# A minibinder against a clostridial Mrr-like domain

The surface covered by the binder combined several helices and two strand residues with a pair of oppositely charged loops, one bearing an arginine, the other a glutamate beside an isoleucine. It belonged to the restriction system protein Mrr-like N-terminal domain-containing protein of a Clostridium species.

Target sequence: MTISSSDIKKIINAYMPRQKWVSITDIQSLVKTHYSLSKEDEMPHTNTRPNNYPLWKHRIQGVLSNLKANGVIQHDIENNEYFLI

Starting 71-residue minibinder: DAERARYRRLLRRARRIARRIARRRGPGITPASIERFIVEAARTHPELRAILREAVDVLGGDAPFYFAFND

The two are predicted to dock like this:
């Protein structure tokens, strides 16, 4: 009923441009384009700060963090952009 | 724009503190490695952790350091 980390990884792999800096908001737009988000996806994740951040965006952050740790993606923290290798 | 400006000031302060810490530990620090070092140092450095937490409060959940606090 909610978007999974696997769904997000598949969307990034299929549709995020490689070798380009892509903003967090553009990545979020890619996910919305390729997945029908439910009401449950839009509900806040309650154990986070901020505690009003929607579940689907929280999961995107988690996937990006994982891809960064694995060396698949790079993160420009000044501009909040990601670079898919 | 005001939120981004505040974030950039916080980031500049975080970088300054991180460079000071790195100097005391001895390893050279580069623009490419300072960002990873900031996150790692914040685990044990209260002032730096407070700066990163404020950065997340300013930018919200989209913030670059979001998952440092919200795994």
């Amino acid at each position: 009923m909610t978007i999974s980390s696997s769904d997000i990884k598949k969307i990034i792999n299929a549709y995020m441009p490689r070798q380009k800096w892509v903003s967090i908001t553009d990545i979020q737009s890619l996910v919305k384009t390729h997945y029908s988000l439910s009401k449950e996806d839009e509900m806040p994740h309650t154990n986070t700060r901020p505690n009003n951040y929607p579940l689907w965006k929280h999961r995107i952050q988690g996937v990006l963090s994982n891809l960064k740790a694995n060396g698949v993606i790079q993160h420009d923290i000044e501009n909040n952009e990601y670079f898919l290798i | 724009d005001a939120e981004r400006a505040r974030y950039r000031r916080l980031l500049r302060r975080a970088r300054r503190i991180a460079r000071r810490i790195a100097r005391r530990r001895g390893p050279g620090i580069t623009p490419a490695s300072i960002e990873r070092f900031i996150v790692e140092a914040a685990r044990t450095h209260p002032e730096l952790r407070a700066i990163l937490r404020e950065a997340v409060d300013v930018l919200g959940g989209d913030a670059p350091f979001y998952f440092a606090f919200n795994d």

All structures were computed rather than measured, so every effect on binding is a prediction. Each mutant was built on and compared with the working design, the best up to that point. Residues belong to the binder unless identified as the target's.

## A63V

In the calculations, A63V appeared to compromise binding severely. The backbone of Ala63, in the loop before helix 4, had hydrogen-bonded to target Gln61, whereas the mutant could not be placed reliably. Branched valine may have crowded or distorted the loop.

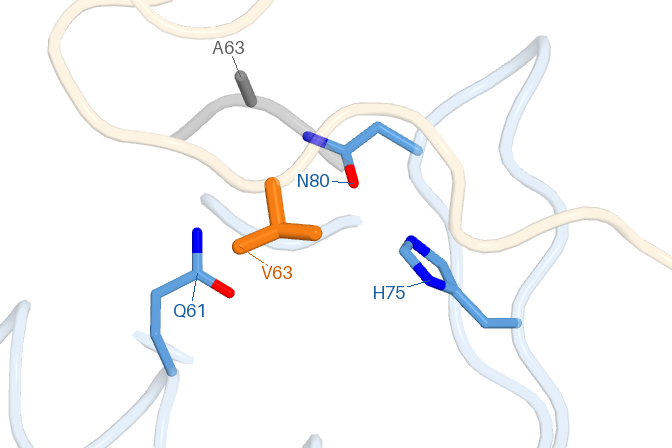
A63V laid onto the earlier pose near target Gln61, His75 and Asn80, with the old side chain gray, the new one orange and target residues blue. Only one of the repeated predictions is pictured each time, with dashes for its possible hydrogen bonds; the discussion ignores those that don't recur across predictions.

## A63S/F69L

With A63S/F69L in place, predicted binding was stronger, and this mutant became the working design. Ser63 kept the backbone bond to target Gln61. In helix 4, Leu69 lay against target Arg49, where Phe69 had made no lasting contact, and Arg8 gained packing with target Glu78. Either mutation could have supplied the benefit.

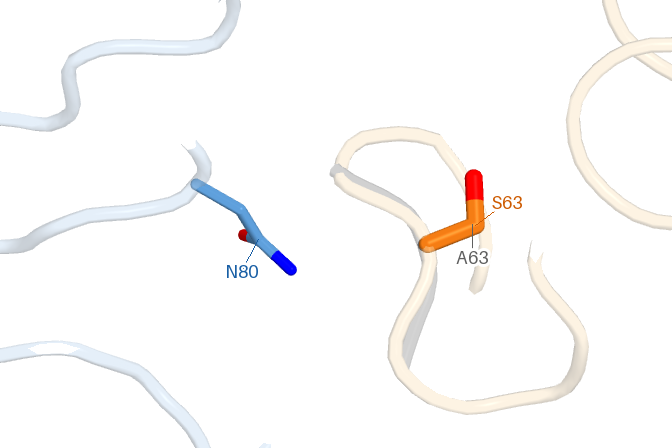
A63S beside target Asn80.

## D62E

Relative to the working design, D62E made a far poorer predicted binder. Loop residue Asp62 had rested on target Ile24 and hydrogen-bonded to target Gln28 and Tyr53, with a backbone bond to target Asn80. Glutamate left the complex without a dependable arrangement. Since the charge was unchanged, its extra methylene probably overshot this polar site.

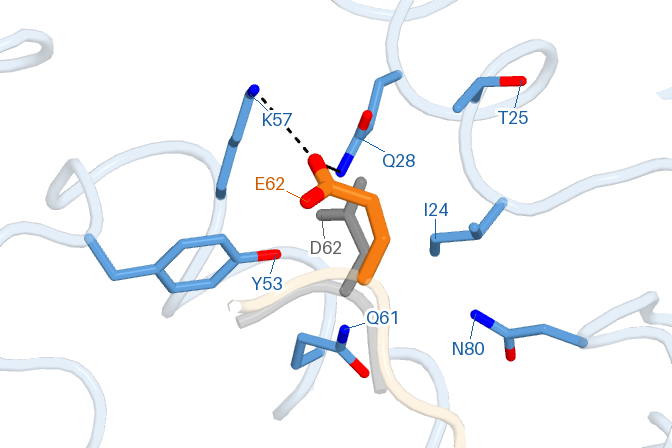
D62E among target Ile24, Gln28, Tyr53, Gln61 and Asn80.

## N70E

In the N70E mutant, modelled recognition of the target was poorer. Asn70, in helix 4, had packed against target Thr48 and Arg49 and hydrogen-bonded to the latter's backbone. Glu70 only grazed target Asn47 and His58, and Leu69 lost its contact, though Phe67 gained one with target His58. A short, neutral amide apparently suited this target loop better.

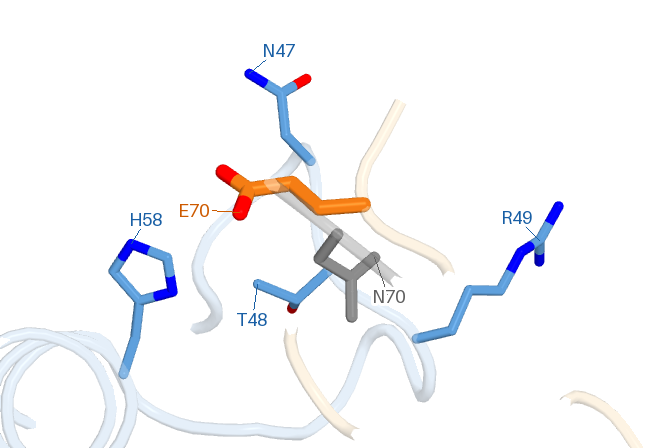
N70E near target Asn47, Thr48, Arg49 and His58.

## F67L

The change F67L tightened the binder's predicted hold and was carried forward. Phe67, in helix 4, had covered target Gly62 and Ser65. Leucine settled against target Gln61 instead, while Tyr7 gained contact with target Glu78. The smaller aliphatic group may have seated more easily on the target helix.

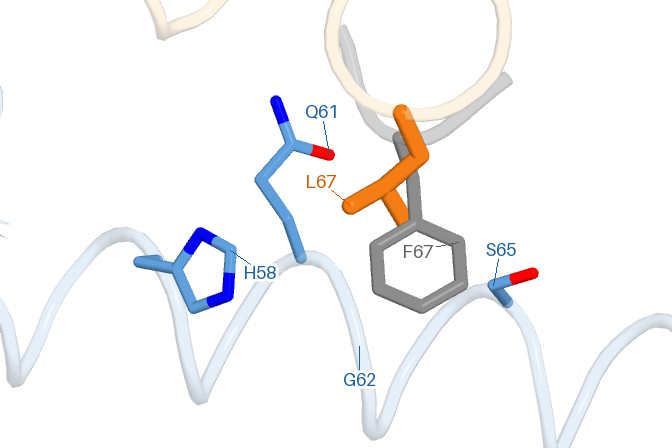
F67L facing target His58, Gln61, Gly62 and Ser65.

## R53E/E54R

As computed, R53E/E54R appeared neutral and was not kept. In helix 3, Glu53 replaced a close approach of like charges with a salt bridge to target Arg49, while position 54 made no steady contact as either residue. The contacts did not explain why better charge pairing brought no gain.

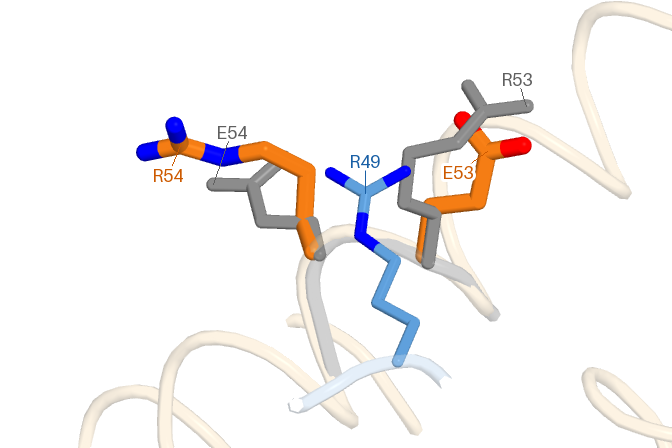
R53E/E54R with target Arg49.

## V58Y/L67Y

With V58Y/L67Y in place, predicted binding was much weaker. Position 58, in helix 3, stayed out of the interface. Tyr67 spread across target Gln61, Gly62 and Ser65, but Asp62 parted from target Ile24 and Leu69 from target Arg49. The ring may have displaced its neighbors, although Tyr58 could also have contributed.

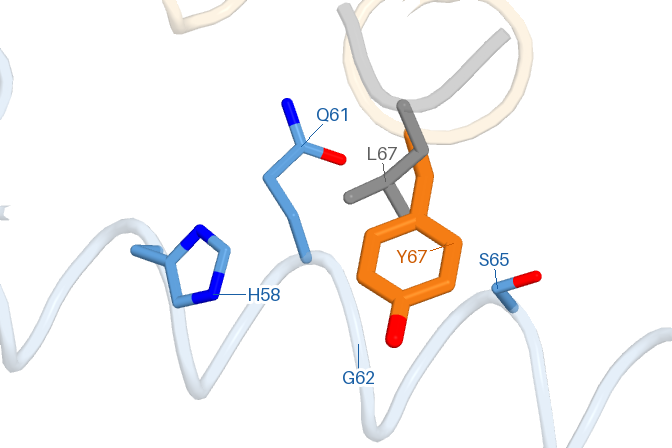
L67Y facing target His58, Gln61, Gly62 and Ser65.

## P27I

Compared with the working design, P27I gave a roughly equivalent predicted binder and was not retained. Neither proline nor isoleucine at this loop position engaged the target, which plausibly explained the tolerance.

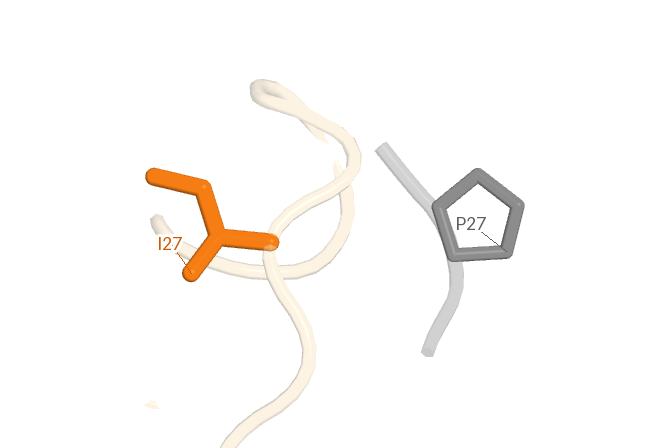
P27I, with the old binder laid onto the new pose and no target residue near enough to draw.

## Y7H

In the Y7H mutant, computed recognition was far poorer. Tyr7, in helix 1, had hydrogen-bonded to the backbone of target Ile77 and leaned on target Glu78. Histidine merely brushed that isoleucine, and Arg8 lost its salt bridge to target Glu78 and its hydrogen bond to target Asn79. The shorter side chain probably lacked the reach of tyrosine's hydroxyl.

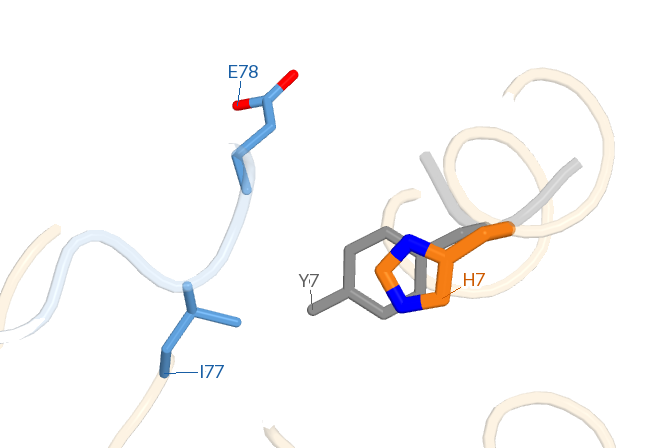
Y7H beside target Ile77 and Glu78.

## R53E/A55I

The change R53E/A55I left the predicted hold neither tighter nor looser and was set aside. Glu53 again paired with target Arg49, while position 55, also in helix 3, remained uninvolved. Val56 and Asn70 gained packing on that arginine, but Leu69 left it and Arg8 lost its salt bridge. Gains and losses may have cancelled.

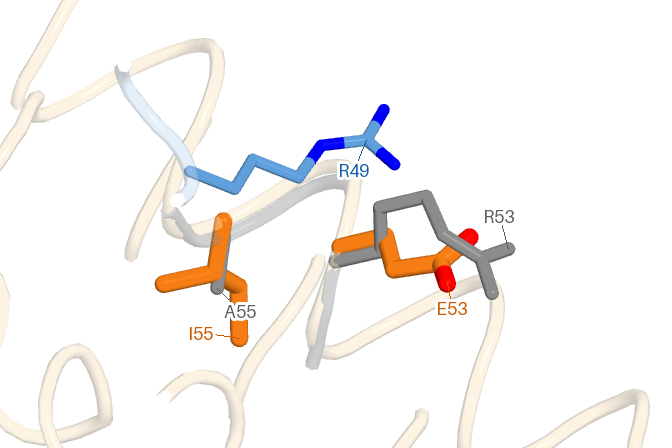
R53E/A55I with target Arg49.

## R53E

In the models, R53E alone appeared neutral, so Arg53 stayed. The salt bridge to target Arg49 formed, while Leu69 lost its contact there. An exposed ion pair often barely repays the cost of shedding water, which could account for all three Glu53 results.

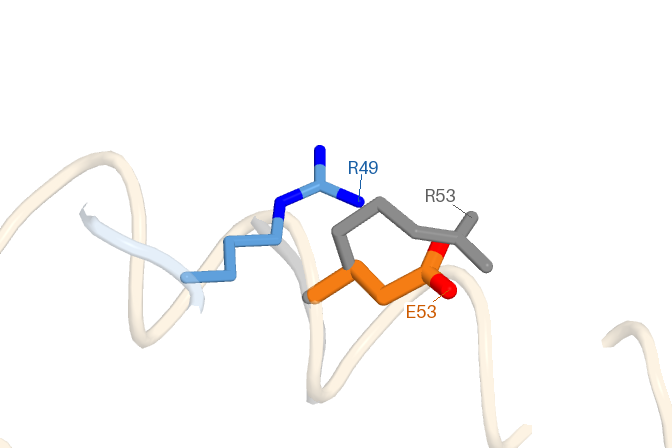
R53E opposite target Arg49.

## R8K/Y66H

With R8K/Y66H in place, binding was expected to be much weaker. In helix 1, Lys8 still touched target Glu78 but lacked arginine's salt bridge to it and hydrogen bond to target Asn79. In helix 4, His66 kept the hydrogen bond to target His58 and packing with target Thr48, Tyr53 and Gln61, but no longer packed against target Pro50 or His58. Both smaller side chains gave up contacts, so neither could be singled out.

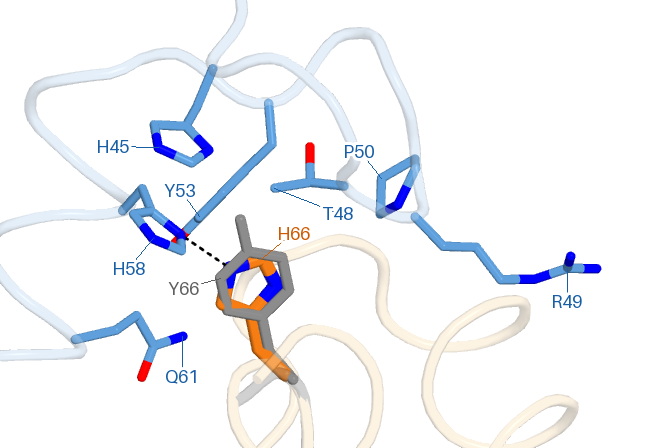
Y66H among target Thr48, Pro50, Tyr53, His58 and Gln61.

## R15I/V39A

Relative to the working design, R15I/V39A made a better predicted binder and was adopted. Arg15, in helix 1, gave up a salt bridge to target Glu78, and neither Ile15 nor position 39, in helix 2, contacted the target steadily. However, Glu35 now met target Lys68 and His75, hydrogen-bonding to the histidine. One or both mutations may have let helix 2 settle differently.

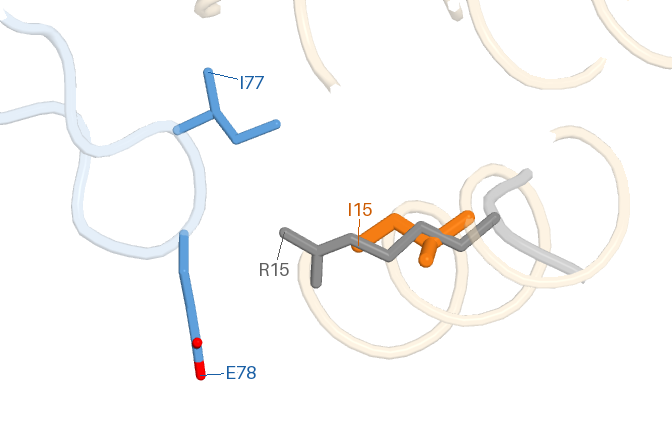
R15I near target Ile77 and Glu78.

## G61S

In the G61S mutant, predicted recognition was far poorer. The loop backbone at Gly61 had hydrogen-bonded to target Tyr53 and Gln61, but serine yielded no trustworthy binding geometry. The turn probably needed glycine's conformational freedom or its lack of bulk.

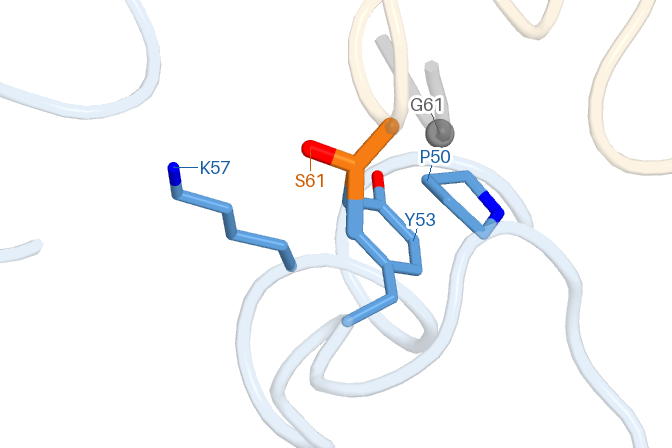
G61S near target Pro50, Tyr53 and Lys57.

## E35G/P64H

The change E35G/P64H greatly loosened the predicted hold. Glu35 had formed a salt bridge with target Lys68 and a hydrogen bond with target His75, while loop residue Pro64 had nestled against target His75, Ile77 and Asn80. The mutant's placement was uncertain. Loss of the carboxylate, of proline's rigid ring, or of both may have been responsible.

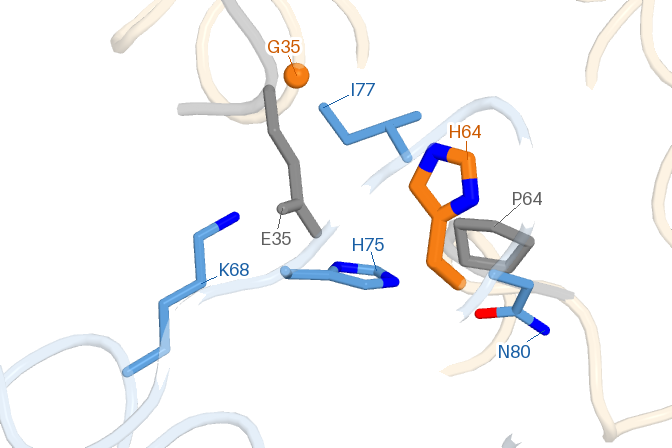
E35G/P64H with target Lys68, His75, Ile77 and Asn80.

## L11I/L69M

By computation, L11I/L69M appeared to compromise binding. In helix 1, Ile11 touched target Ile77 and Glu78 as leucine had, but Arg12 replaced Arg8 as that glutamate's partner, and Phe65 reached target Ile77. Met69 lost leucine's contact with target Arg49. Either the rearrangement or the lost packing could have mattered.

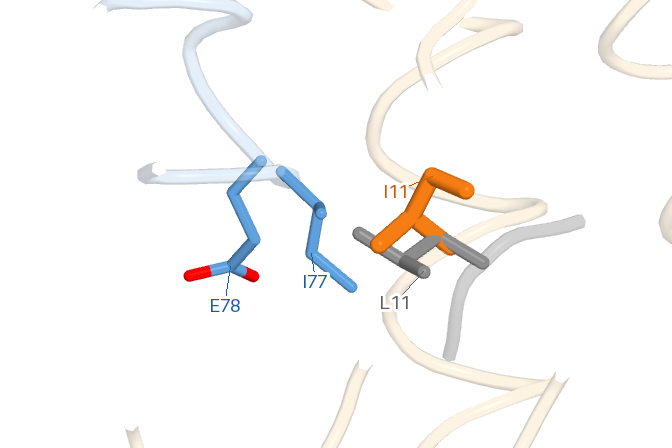
L11I against target Ile77 and Glu78.

## E35L/R53T

With E35L/R53T in place, modelled binding was much weaker. Leu35 kept contact with target Ile77 but lost target Lys68 and His75. Thr53 still touched target Arg49, and Arg12 gained a salt bridge to target Glu78. Since position 53 had tolerated glutamate, losing Glu35 seemed the likelier cause, though it was never tested alone.

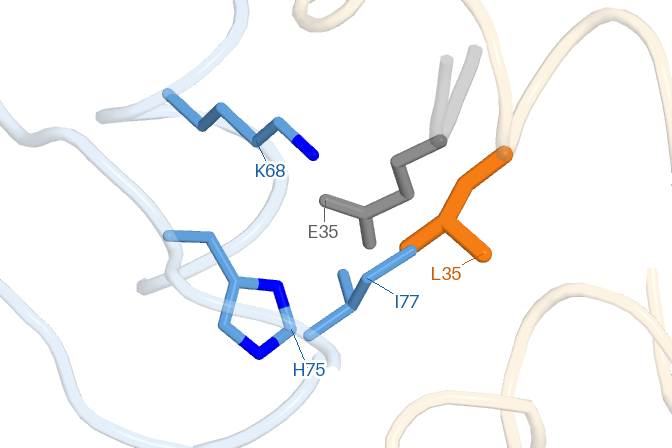
E35L facing target Lys68, His75 and Ile77.

## The final design

The best design carried R15I/V39A/A63S/F67L/F69L and was predicted to bind far better than the start, with a confidently modelled interface.

Final sequence: DAERARYRRLLRRAIRIARRIARRRGPGITPASIERFIAEAARTHPELRAILREAVDVLGGDSPFYLALND

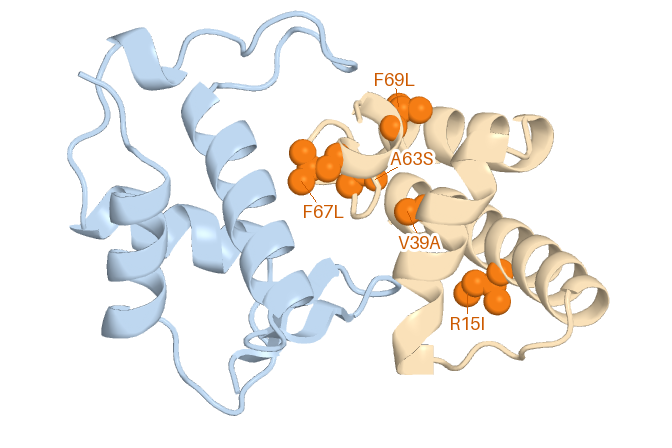
The final complex, with the target pale blue, the binder pale orange and side chains that differ from the start as orange spheres.

## What the target favored

The predictions favored a closely fitted central loop: glycine at 61, short acidic aspartate at 62, and a small unbranched residue at 63, together bonding to target Gln28, Tyr53, Gln61 and Asn80. Serine, glutamate and valine, respectively, were the substitutions to avoid.

Around target Ile77 and Glu78, they favored the long reach of Tyr7. Paired mutations suggested, less directly, keeping Arg8, Leu11 and Pro64, along with acidic Glu35 facing target Lys68 and His75. In helix 4, the models preferred aliphatic Leu67 to an aromatic ring and the amide of Asn70 to glutamate, and probably also the broad ring of Tyr66 and the packing of Leu69.

Counting salt bridges was a poor guide to predicted binding. Adding one at position 53 brought no gain, and the best design had surrendered the one at position 15.